# Loop and framework changes in a nanobody against an ArnR1-like winged helix-turn-helix domain

The target is the ArnR1-like winged helix-turn-helix domain-containing protein from a Thermoplasmatales archaeon, possibly shown here as a single domain. The binder is a nanobody, numbered sequentially along the chain given.

Target sequence: MIEEVAEDILLALLVHNVENKGGWVGKDYLRIKVNNDIDDALSFLEKNGFIEIKDENHLRITESGISYILDRV

Starting nanobody: QVKLQESGGGLVQPGGSLRLSCASSVPNFRNYDMGWYRQAPGKQRELVAGIFYDGLIYYADSVKGRFTISRDDAKNTVFLQMNSLTTEDTAVYYCNALYVGPEPGLEYWGQGTQVTVSS

Modelled complex:
């Protein structure tokens, strides 16, 4: 389900954010870490303002994304 | 300014081995995800092997057990050892470096090195 993949994405990005003080993550790393097709979930997350995408290949969790996933865990 | 220089490609018989090297001038090499991609004629570029900032290593299913990626952070170099090569491995191989720190958009590609496996 898109919601499950989206949550897995946000959790991976949150861990990266904490470990690397808010740095950017590559799309291929994320796809491999989540071990799933992420394209639809990424579109959903970007549309809702939970992630930021640069140059189609760099992703970062937003403050809204952090708040969202923290309320669900 | 930043350059990735691949070397080690060439012509090899099936069953042979090659070792690719990618020398990098990126600053703070440890903060980059490093990858080897390949592109055969008429095909999309595919990630063959990756060695990521957190130590995660990835291999495409088609190369598992035959290829080994490694990095030498002191020399700013990433390697791809390719064993048991087949004609399906024929492609241009590209080194990629993607910065995983606070600045967005820092990604670099090498010019590519040709690997040809033919009997």
């Amino acid at each position: 389900m898109i919601e499950e993949v989206a949550e897995d994405i946000l959790l991976a990005l949150l861990v990266h954010n904490v470990e690397n003080k808010g740095g950017w993550v590559g799309k291929d790393y994320l796809r491999i870490k989540v071990n799933n097709d992420i394209d639809d979930a990424l579109s959903f997350l970007e549309k809702n303002g939970f992630i930021e995408i640069k140059d189609e290949n760099h992703l970062r969790i937003t403050e809204s994304g952090i708040s969202y996933i923290l309320d669900r865990v | 300014q930043v350059k990735l220089q691949e070397s080690g490609g060439g012509l090899v018989q099936p069953g042979g081995s090659l070792r690719l090297s990618c020398a990098s001038s990126v600053p703070n090499f440890r903060n980059y995800d490093m990858g080897w991609y390949r592109q055969a004629p008429g095909k999309q570029r595919e990630l063959v092997a990756g060695i990521f900032y957190d130590g995660l290593i990835y291999y495409a299913d088609s190369v598992k057990g035959r290829f080994t990626i490694s990095r030498d952070d002191a020399k700013n170099t990433v390697f791809l050892q390719m064993n048991s090569l087949t004609t399906e491995d024929t492609a241009v191989y590209y080194c990629n470096a993607l910065y995983v720190g606070p600045e967005p958009g820092l990604e670099y590609w090498g010019q590519g090195t040709q690997v040809t496996v033919s009997s």

## The site and the starting contacts

The target's site combines helix residues (His16, Glu19, Asn20, Asp28, Tyr29, Ile32, Lys33), a glycine-rich loop around Trp24, and strand residues Lys54 and His58. In the starting nanobody, the second loop (CDR2) covers the helices: Phe52 lies against the target's Tyr29 and Ile32, Tyr53 meets His16 and Tyr29, and Asp54 pairs with Lys33. The third loop (CDR3) reaches Trp24 and His58, while framework residues Tyr37 and Leu47 meet Asp28.

Every structure and every effect described here comes from a prediction model, so each is a reasonable guess and not a measurement. Each variant is compared with the working design, which is the best version so far.

## The third loop near Trp24 and Lys54

The first variant carries Pro104Gly. In CDR3, Pro104 rests against the target's Trp24 and Lys54. The change is predicted to leave the stability of the complex essentially as it was, and the working design stays unchanged. Gly104 only grazes the same two residues, but binder Tyr53 gains a hydrogen bond to the target's Glu19 and Val100 now contacts His16. These gains may offset the lost proline surface.

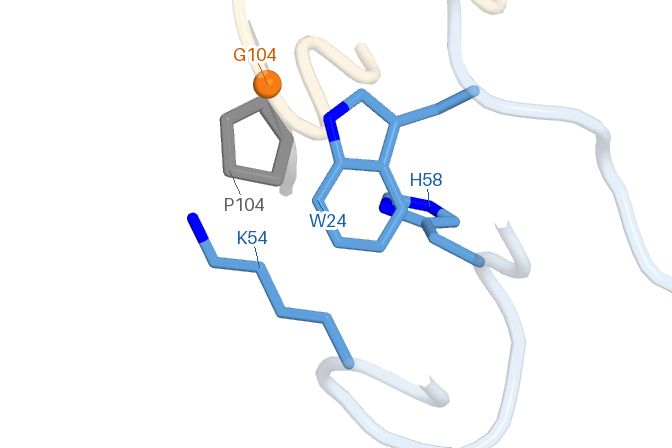
Pro104Gly near target residues Trp24, Lys54 and His58, with the old side chain in gray, the new one in orange and the target in blue. Each close-up shows one of several predicted models, with close polar atoms joined by dashes; only those that persist from model to model count as bonds in the text.

The next variant combines Glu103Asp, Pro104Ala, Leu106Asp and Glu107Met. Of the original residues, Pro104 contacts Trp24 and Lys54, Glu107 hydrogen-bonds to the target's Asn57, and Glu103 and Leu106 make only slight contact with Trp24 and His58. Together the changes are predicted to have a negligible effect on stability, so none is kept. Ala104 still covers Trp24 and Lys54, while Met107 loses the hydrogen bond. That bond may contribute little, although a grouped result cannot settle it.

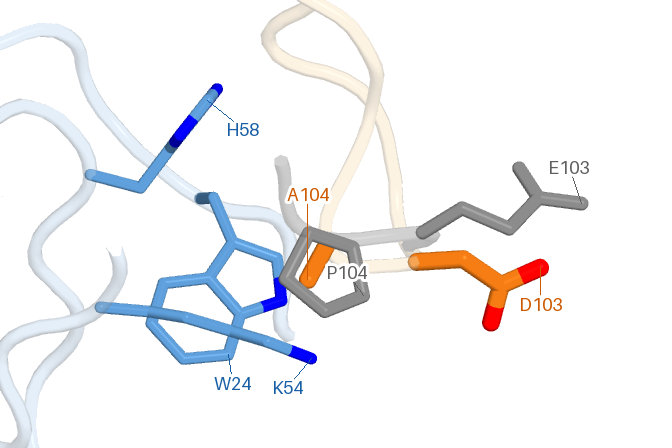
Pro104Ala and Glu103Asp near target residues Trp24, Lys54 and His58.

## Position 34, away from the target

Met34Leu alters a CDR1 residue with no steady contact to the target. The predicted stability is much the same, and the working design is retained. Leu34 does not reach the target either. Elsewhere, Tyr53 trades its hydrogen bond to His16 for one to Glu19, Val100 meets His16, Glu107 bonds to His58, and Pro104 leaves Lys54. A swap between two nonpolar side chains of similar size is probably easy to absorb here.

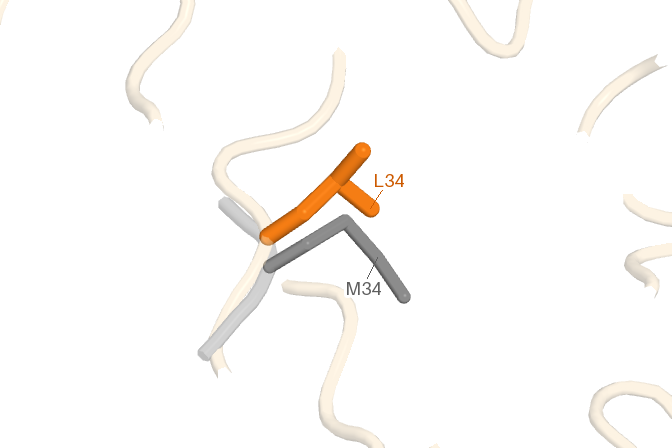
Met34Leu, with no target residue close enough to be drawn.

## The second loop over Tyr29 and Ile32

One variant joins Phe52Asn and Tyr58Val in CDR2 to Pro104Thr and Glu107Ser in CDR3. Phe52 covers the target's Tyr29 and Ile32, Tyr58 covers Ile32, Pro104 meets Trp24 and Lys54, and Glu107 bonds to Asn57. The set is predicted to destabilize the complex strongly and is dropped. The model does not place the new side chains reliably, so their contacts cannot be read. Losing two aromatic rings over a nonpolar patch is a plausible cause, but the four effects cannot be separated.

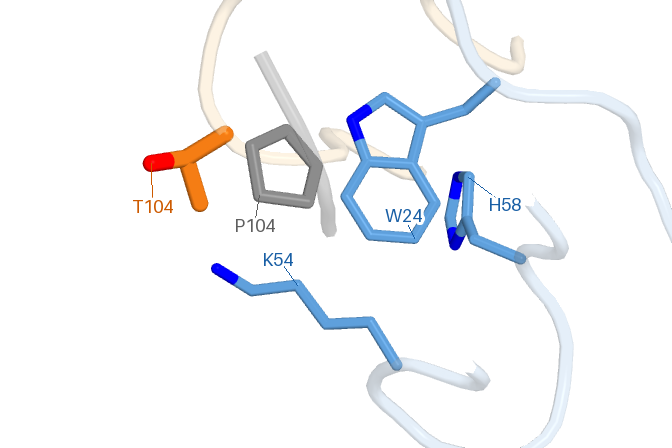
Pro104Thr near target residues Trp24, Lys54 and His58.

Phe52Pro tests position 52 alone, again starting from the phenylalanine that covers Tyr29 and Ile32. It is predicted to destabilize the complex, and Phe52 remains. The position of Pro52 is uncertain, but proline is smaller and has no aromatic ring, so it probably covers these two target residues less well.

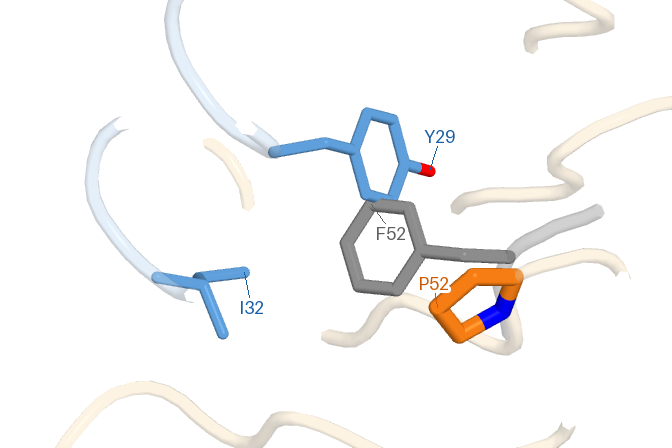
Phe52Pro near target residues Tyr29 and Ile32.

Another variant brings together Tyr53Trp, Asp54Ser, Leu98Ile and Tyr99Met. Tyr53 hydrogen-bonds to the target's His16 and also touches Tyr29. Asp54 bonds to Tyr29 and forms a salt bridge with Lys33. Leu98 sits against Gly26 and His58, and the backbone of Tyr99 bonds to His58. The combination is predicted to destabilize the complex and is set aside. No new side chain is placed with confidence. Serine has no charge to pair with Lys33, which may account for part of the loss.

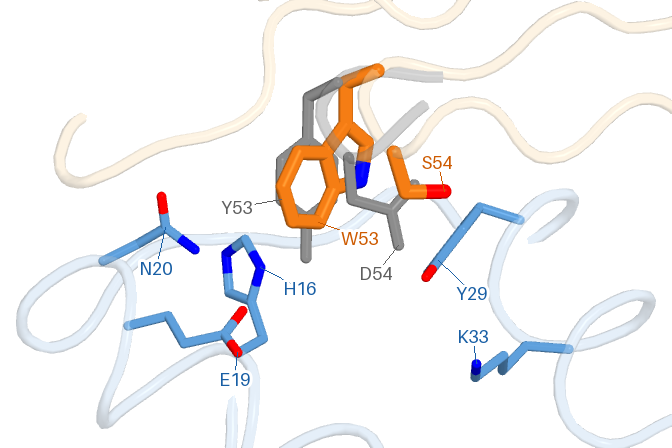
Tyr53Trp and Asp54Ser near target residues His16, Glu19, Asn20, Tyr29 and Lys33.

## The third loop around Trp24

Glu103Ile replaces a charged CDR3 residue that makes only slight contact with the target's Trp24. The change is predicted to stabilize the complex, and Ile103 enters the working design. Ile103 touches Trp24 just as lightly as the glutamate does, so the contacts do not explain the gain.

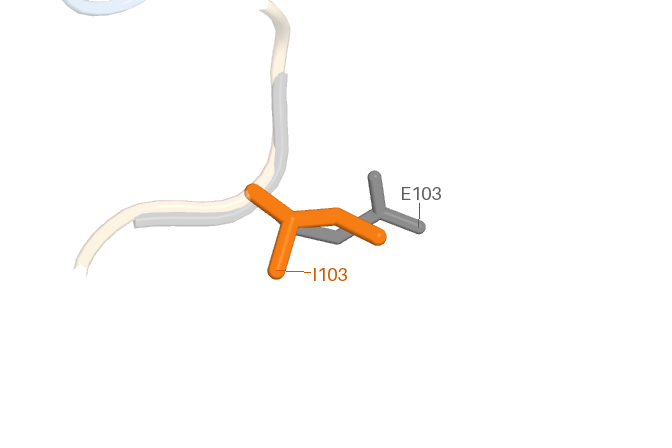
Glu103Ile, with no target residue close enough to be drawn.

Gly105Ala comes next, at a position whose backbone hydrogen-bonds to the target's His58. This variant, too, is predicted to stabilize the complex, and Ala105 is carried forward. Ala105 lies against Trp24 and His58, although the backbone bonds from positions 99 and 105 to His58 are gone. Tyr53 now bonds to Glu19 instead of His16 and also touches Asn20. The added methyl group probably provides useful nonpolar surface beside Trp24.

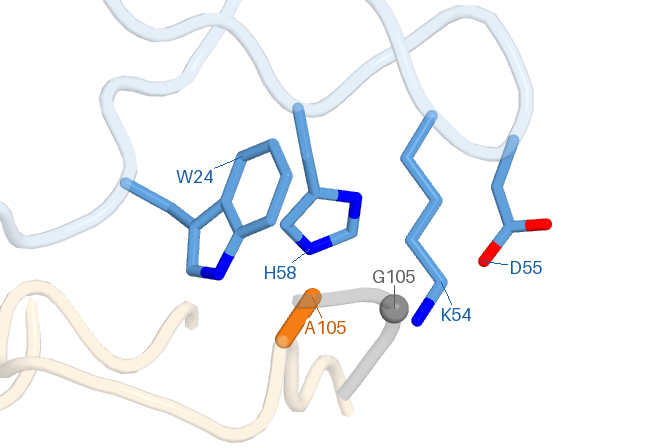
Gly105Ala near target residues Trp24, Lys54, Asp55 and His58.

Gly101Gln changes a glycine that brushes the target's Asn20, Gly23 and Trp24. It is predicted to destabilize the complex strongly, so Gly101 stays. Gln101 has no dependable placement in the model. Glycine has no side chain, and there may be little room for one as large as glutamine.

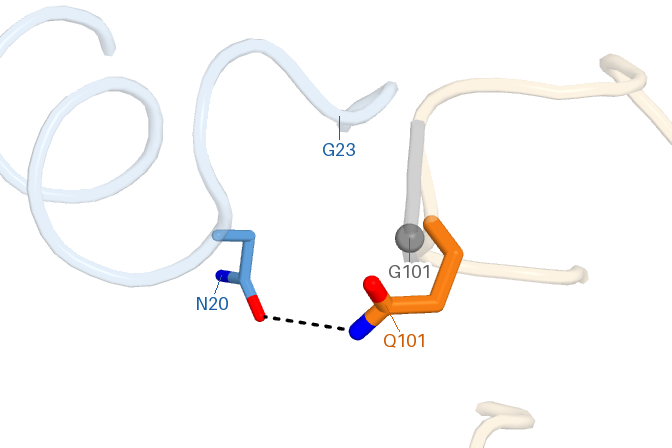
Gly101Gln near target residues Asn20 and Gly23.

## The third loop around His58

Leu98Asp replaces a leucine that sits against the target's Gly26 and His58. On its own it is predicted to destabilize the complex, and Leu98 is kept. Asp98 forms a hydrogen bond to His58 and stays in contact with it, but no longer covers Gly26. In this setting, the new polar contact may not repay the lost nonpolar one.

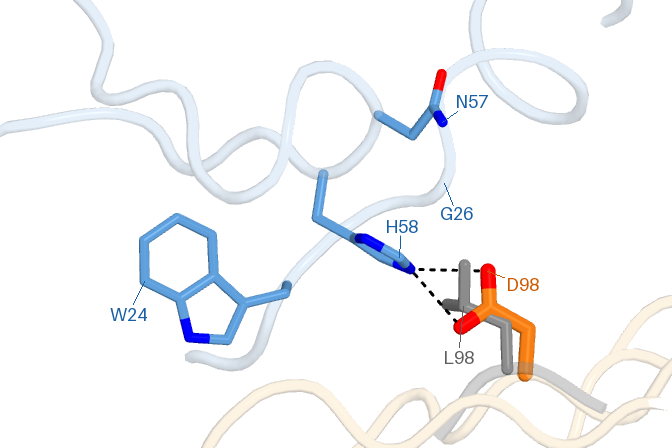
Leu98Asp near target residues Trp24, Gly26, Asn57 and His58.

Ile103Asp returns to position 103, where isoleucine only skims Trp24. Predicted stability hardly moves, and Ile103 remains. Asp103 gains a hydrogen bond to Trp24 and a salt bridge with the target's Arg60, while Leu56 picks up Ile32 and Leu98 picks up Asn57. Tyr53, however, gives up Glu19 and Asn20 and returns to bonding with His16. The gains and losses may roughly cancel.

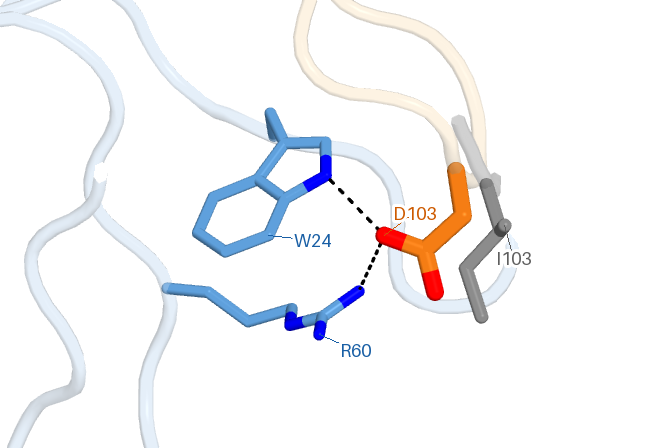
Ile103Asp near target residues Trp24 and Arg60.

A grouped variant then combines Met34Leu, Leu98Asp, Ile103Asp and Pro104Gly. Met34 has no steady target contact, Leu98 covers Gly26 and His58, and Ile103 and Pro104 each touch Trp24 only slightly. The set is predicted to stabilize the complex, and all four changes join the working design. Asp98 again bonds to His58, Leu56 gains contact with Ile32, Asp103 has no steady partner, and Gly104 grazes Trp24. Because Leu98Asp alone is unfavorable against this same background, the benefit depends on the combination, and the contacts do not show why.

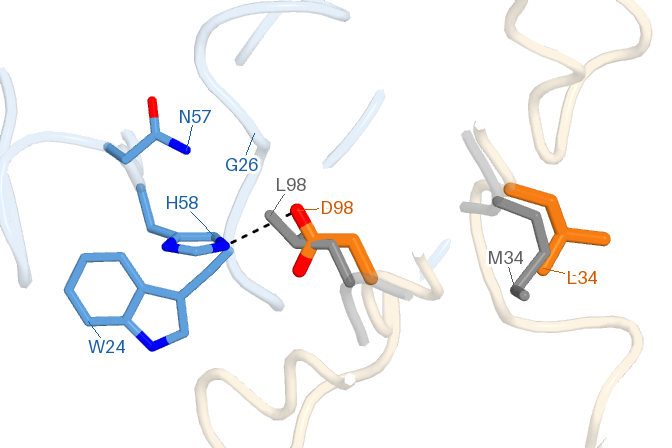
Leu98Asp and Met34Leu, with target residues Trp24, Gly26, Asn57 and His58 drawn.

## The third loop around Asn20

Gly101Gln is tried again in the updated design, where Gly101 still brushes Asn20, Gly23 and Trp24. Once more it is predicted to be strongly destabilizing, and glycine is retained. Gln101 does hydrogen-bond to the target's Asn20, but Tyr53 loses its contact with His16 and Leu56 loses Tyr29 and Ile32. The bulkier side chain may disturb how the second loop sits.

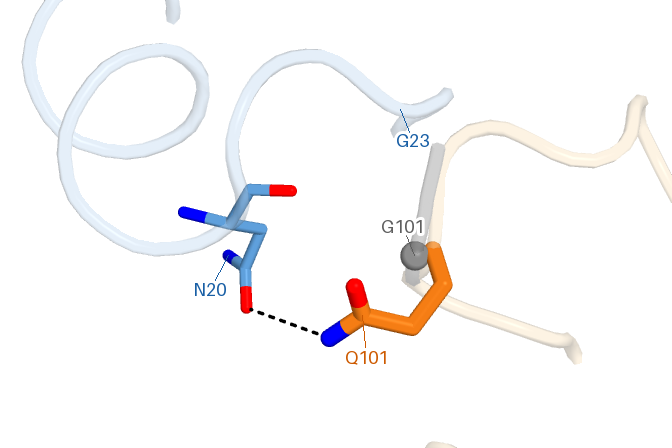
Gly101Gln in the updated design, near target residues Asn20 and Gly23.

The following variant joins Pro102Gln, Gly104Met, Ala105Gly and Glu107Gln. Pro102 lightly touches the target's Asn20, Lys21 and Gly23, Gly104 grazes Trp24, Ala105 covers Trp24 and His58, and Glu107 rests on His58. A strong destabilization of the complex is predicted, and the set is rejected. Gln102 bonds to the backbone of Lys21 and Met104 reaches Lys54, but Gly105 and Gln107 make only slight contacts. Losing the alanine surface may contribute, though the changes cannot be untangled.

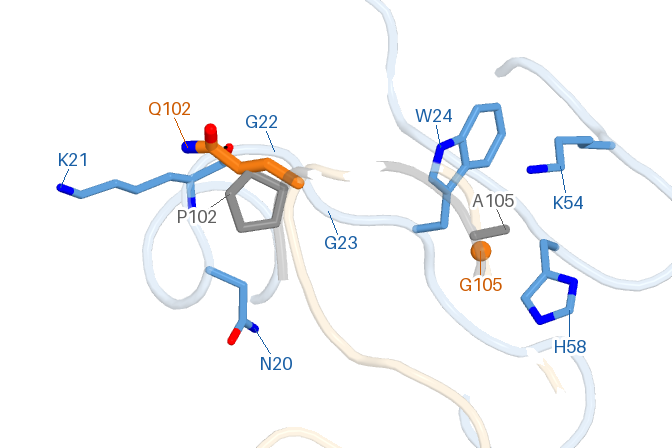
Pro102Gln and Ala105Gly near target residues Asn20 to Trp24, Lys54 and His58.

Val100Asp alters a valine that lies against Asn20. It is predicted to destabilize the complex strongly, and Val100 stays. Asp100 abandons Asn20 to bond with the target's His16. A negative charge may be poorly suited to a spot near Glu19.

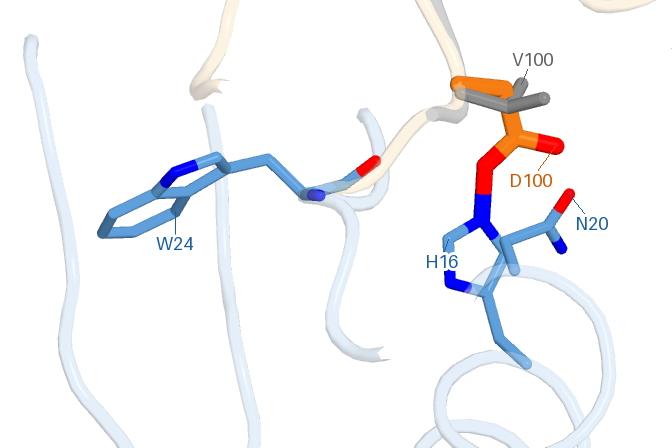
Val100Asp near target residues His16, Asn20 and Trp24.

## The first loop beside Tyr29

Asp33Ser changes a CDR1 residue that only brushes the target's Tyr29. Even so, the complex is predicted to be strongly destabilized, and Asp33 is kept. Ser33 has no steady target contact, and Tyr53 switches its bond from Glu19 to His16. These modest shifts do not account for so large an effect.

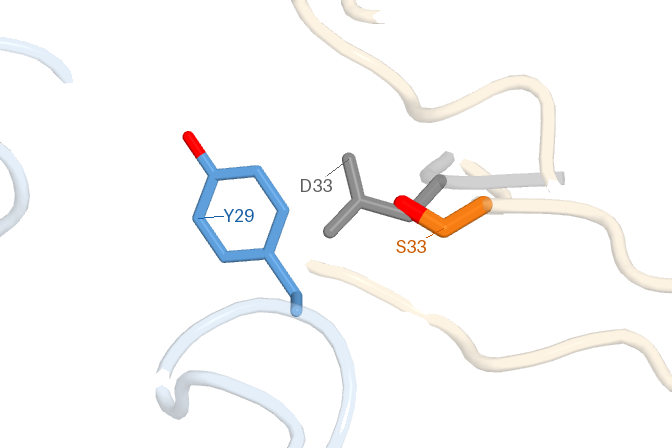
Asp33Ser near target residue Tyr29.

## The second loop from His16 to Lys33

Phe52Leu, Asp54Glu, Val100Phe and Gly101Tyr are made together. Phe52 covers Tyr29 and Ile32, Asp54 bonds to Tyr29 and pairs with Lys33, Val100 contacts Asn20, and Gly101 brushes Asn20, Gly23 and Trp24. The group is predicted to be strongly destabilizing and is not adopted. The new side chains are not placed reliably. Bulk at position 101 is one likely contributor, given the glutamine results there, but the blame cannot be divided.

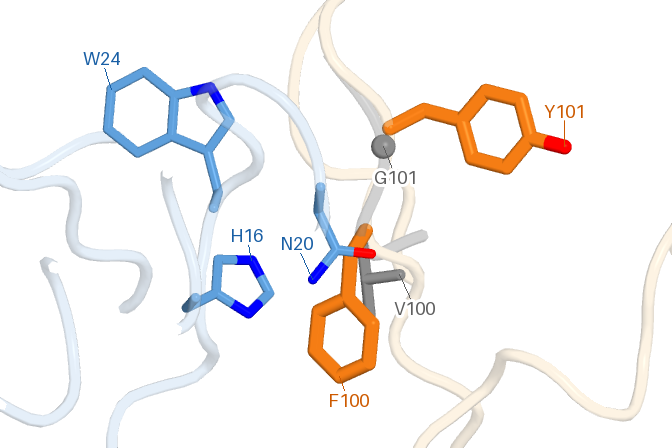
Val100Phe and Gly101Tyr near target residues His16, Asn20 and Trp24.

Tyr58Phe removes only a hydroxyl group from a tyrosine that covers the target's Ile32. The predicted stability is practically unaltered, and Tyr58 remains. Phe58 covers Ile32 in the same way, which suggests that the ring matters more than the hydroxyl.

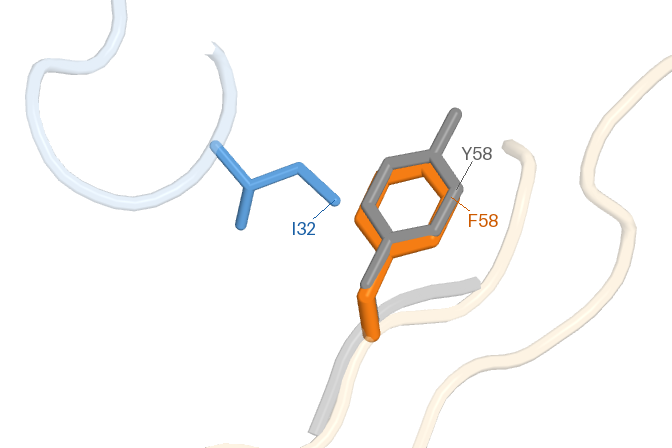
Tyr58Phe near target residue Ile32.

Tyr53Arg replaces a tyrosine that touches His16, Glu19, Asn20 and Tyr29 and hydrogen-bonds to Glu19. It is predicted to destabilize the complex strongly, so Tyr53 stays. Arg53 only skims His16 and Asn20, Val100 moves from Asn20 to Trp24, and Ala105 loses Trp24. Arginine's positive charge apparently does not make up for the lost aromatic contacts.

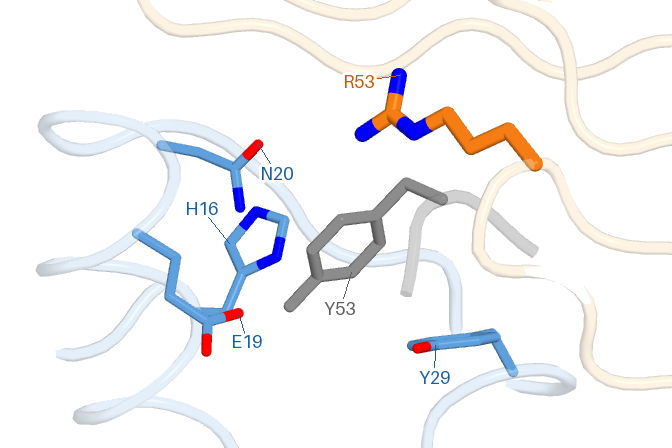
Tyr53Arg near target residues His16, Glu19, Asn20 and Tyr29.

## The final complex

The best design is the one carrying Met34Leu, Leu98Asp, Glu103Asp, Pro104Gly and Gly105Ala relative to the start. It is predicted to stabilize the complex strongly compared with the starting nanobody, though its modelled interface is only moderately confident.

Final nanobody: QVKLQESGGGLVQPGGSLRLSCASSVPNFRNYDLGWYRQAPGKQRELVAGIFYDGLIYYADSVKGRFTISRDDAKNTVFLQMNSLTTEDTAVYYCNADYVGPDGALEYWGQGTQVTVSS

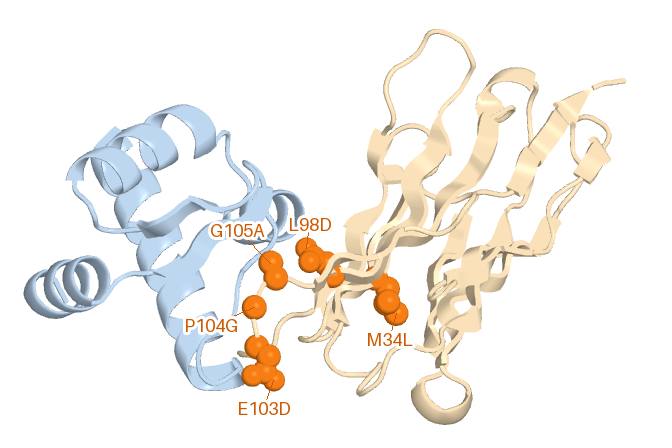
The whole final complex, with the target in pale blue, the binder in pale orange and the side chains that differ from the start as orange spheres.

## What this site wants from a binder

The predictions favor an aromatic second loop over the target's helices. Phe52 suits Tyr29 and Ile32, and proline there is unfavorable. Position 58 accepts either tyrosine or phenylalanine over Ile32. Tyr53 spans His16 to Tyr29, and arginine is a poor substitute. Asp54 appears well matched to Lys33, but it changes only alongside other residues, so its own weight is unproven.

In the third loop, the predictions favor glycine at 101, a small nonpolar residue at 100 beside Asn20, and alanine at 105 against Trp24 and His58. Glutamine at 101 and aspartate at 100 are best avoided. Position 104 tolerates the loss of proline. Position 103 is permissive, and its effects do not follow its contacts. Aspartate at 98 can bond to His58, but it is favorable only in combination with other changes. In the first loop, Asp33 is worth keeping despite its slight contact, for reasons the model does not reveal.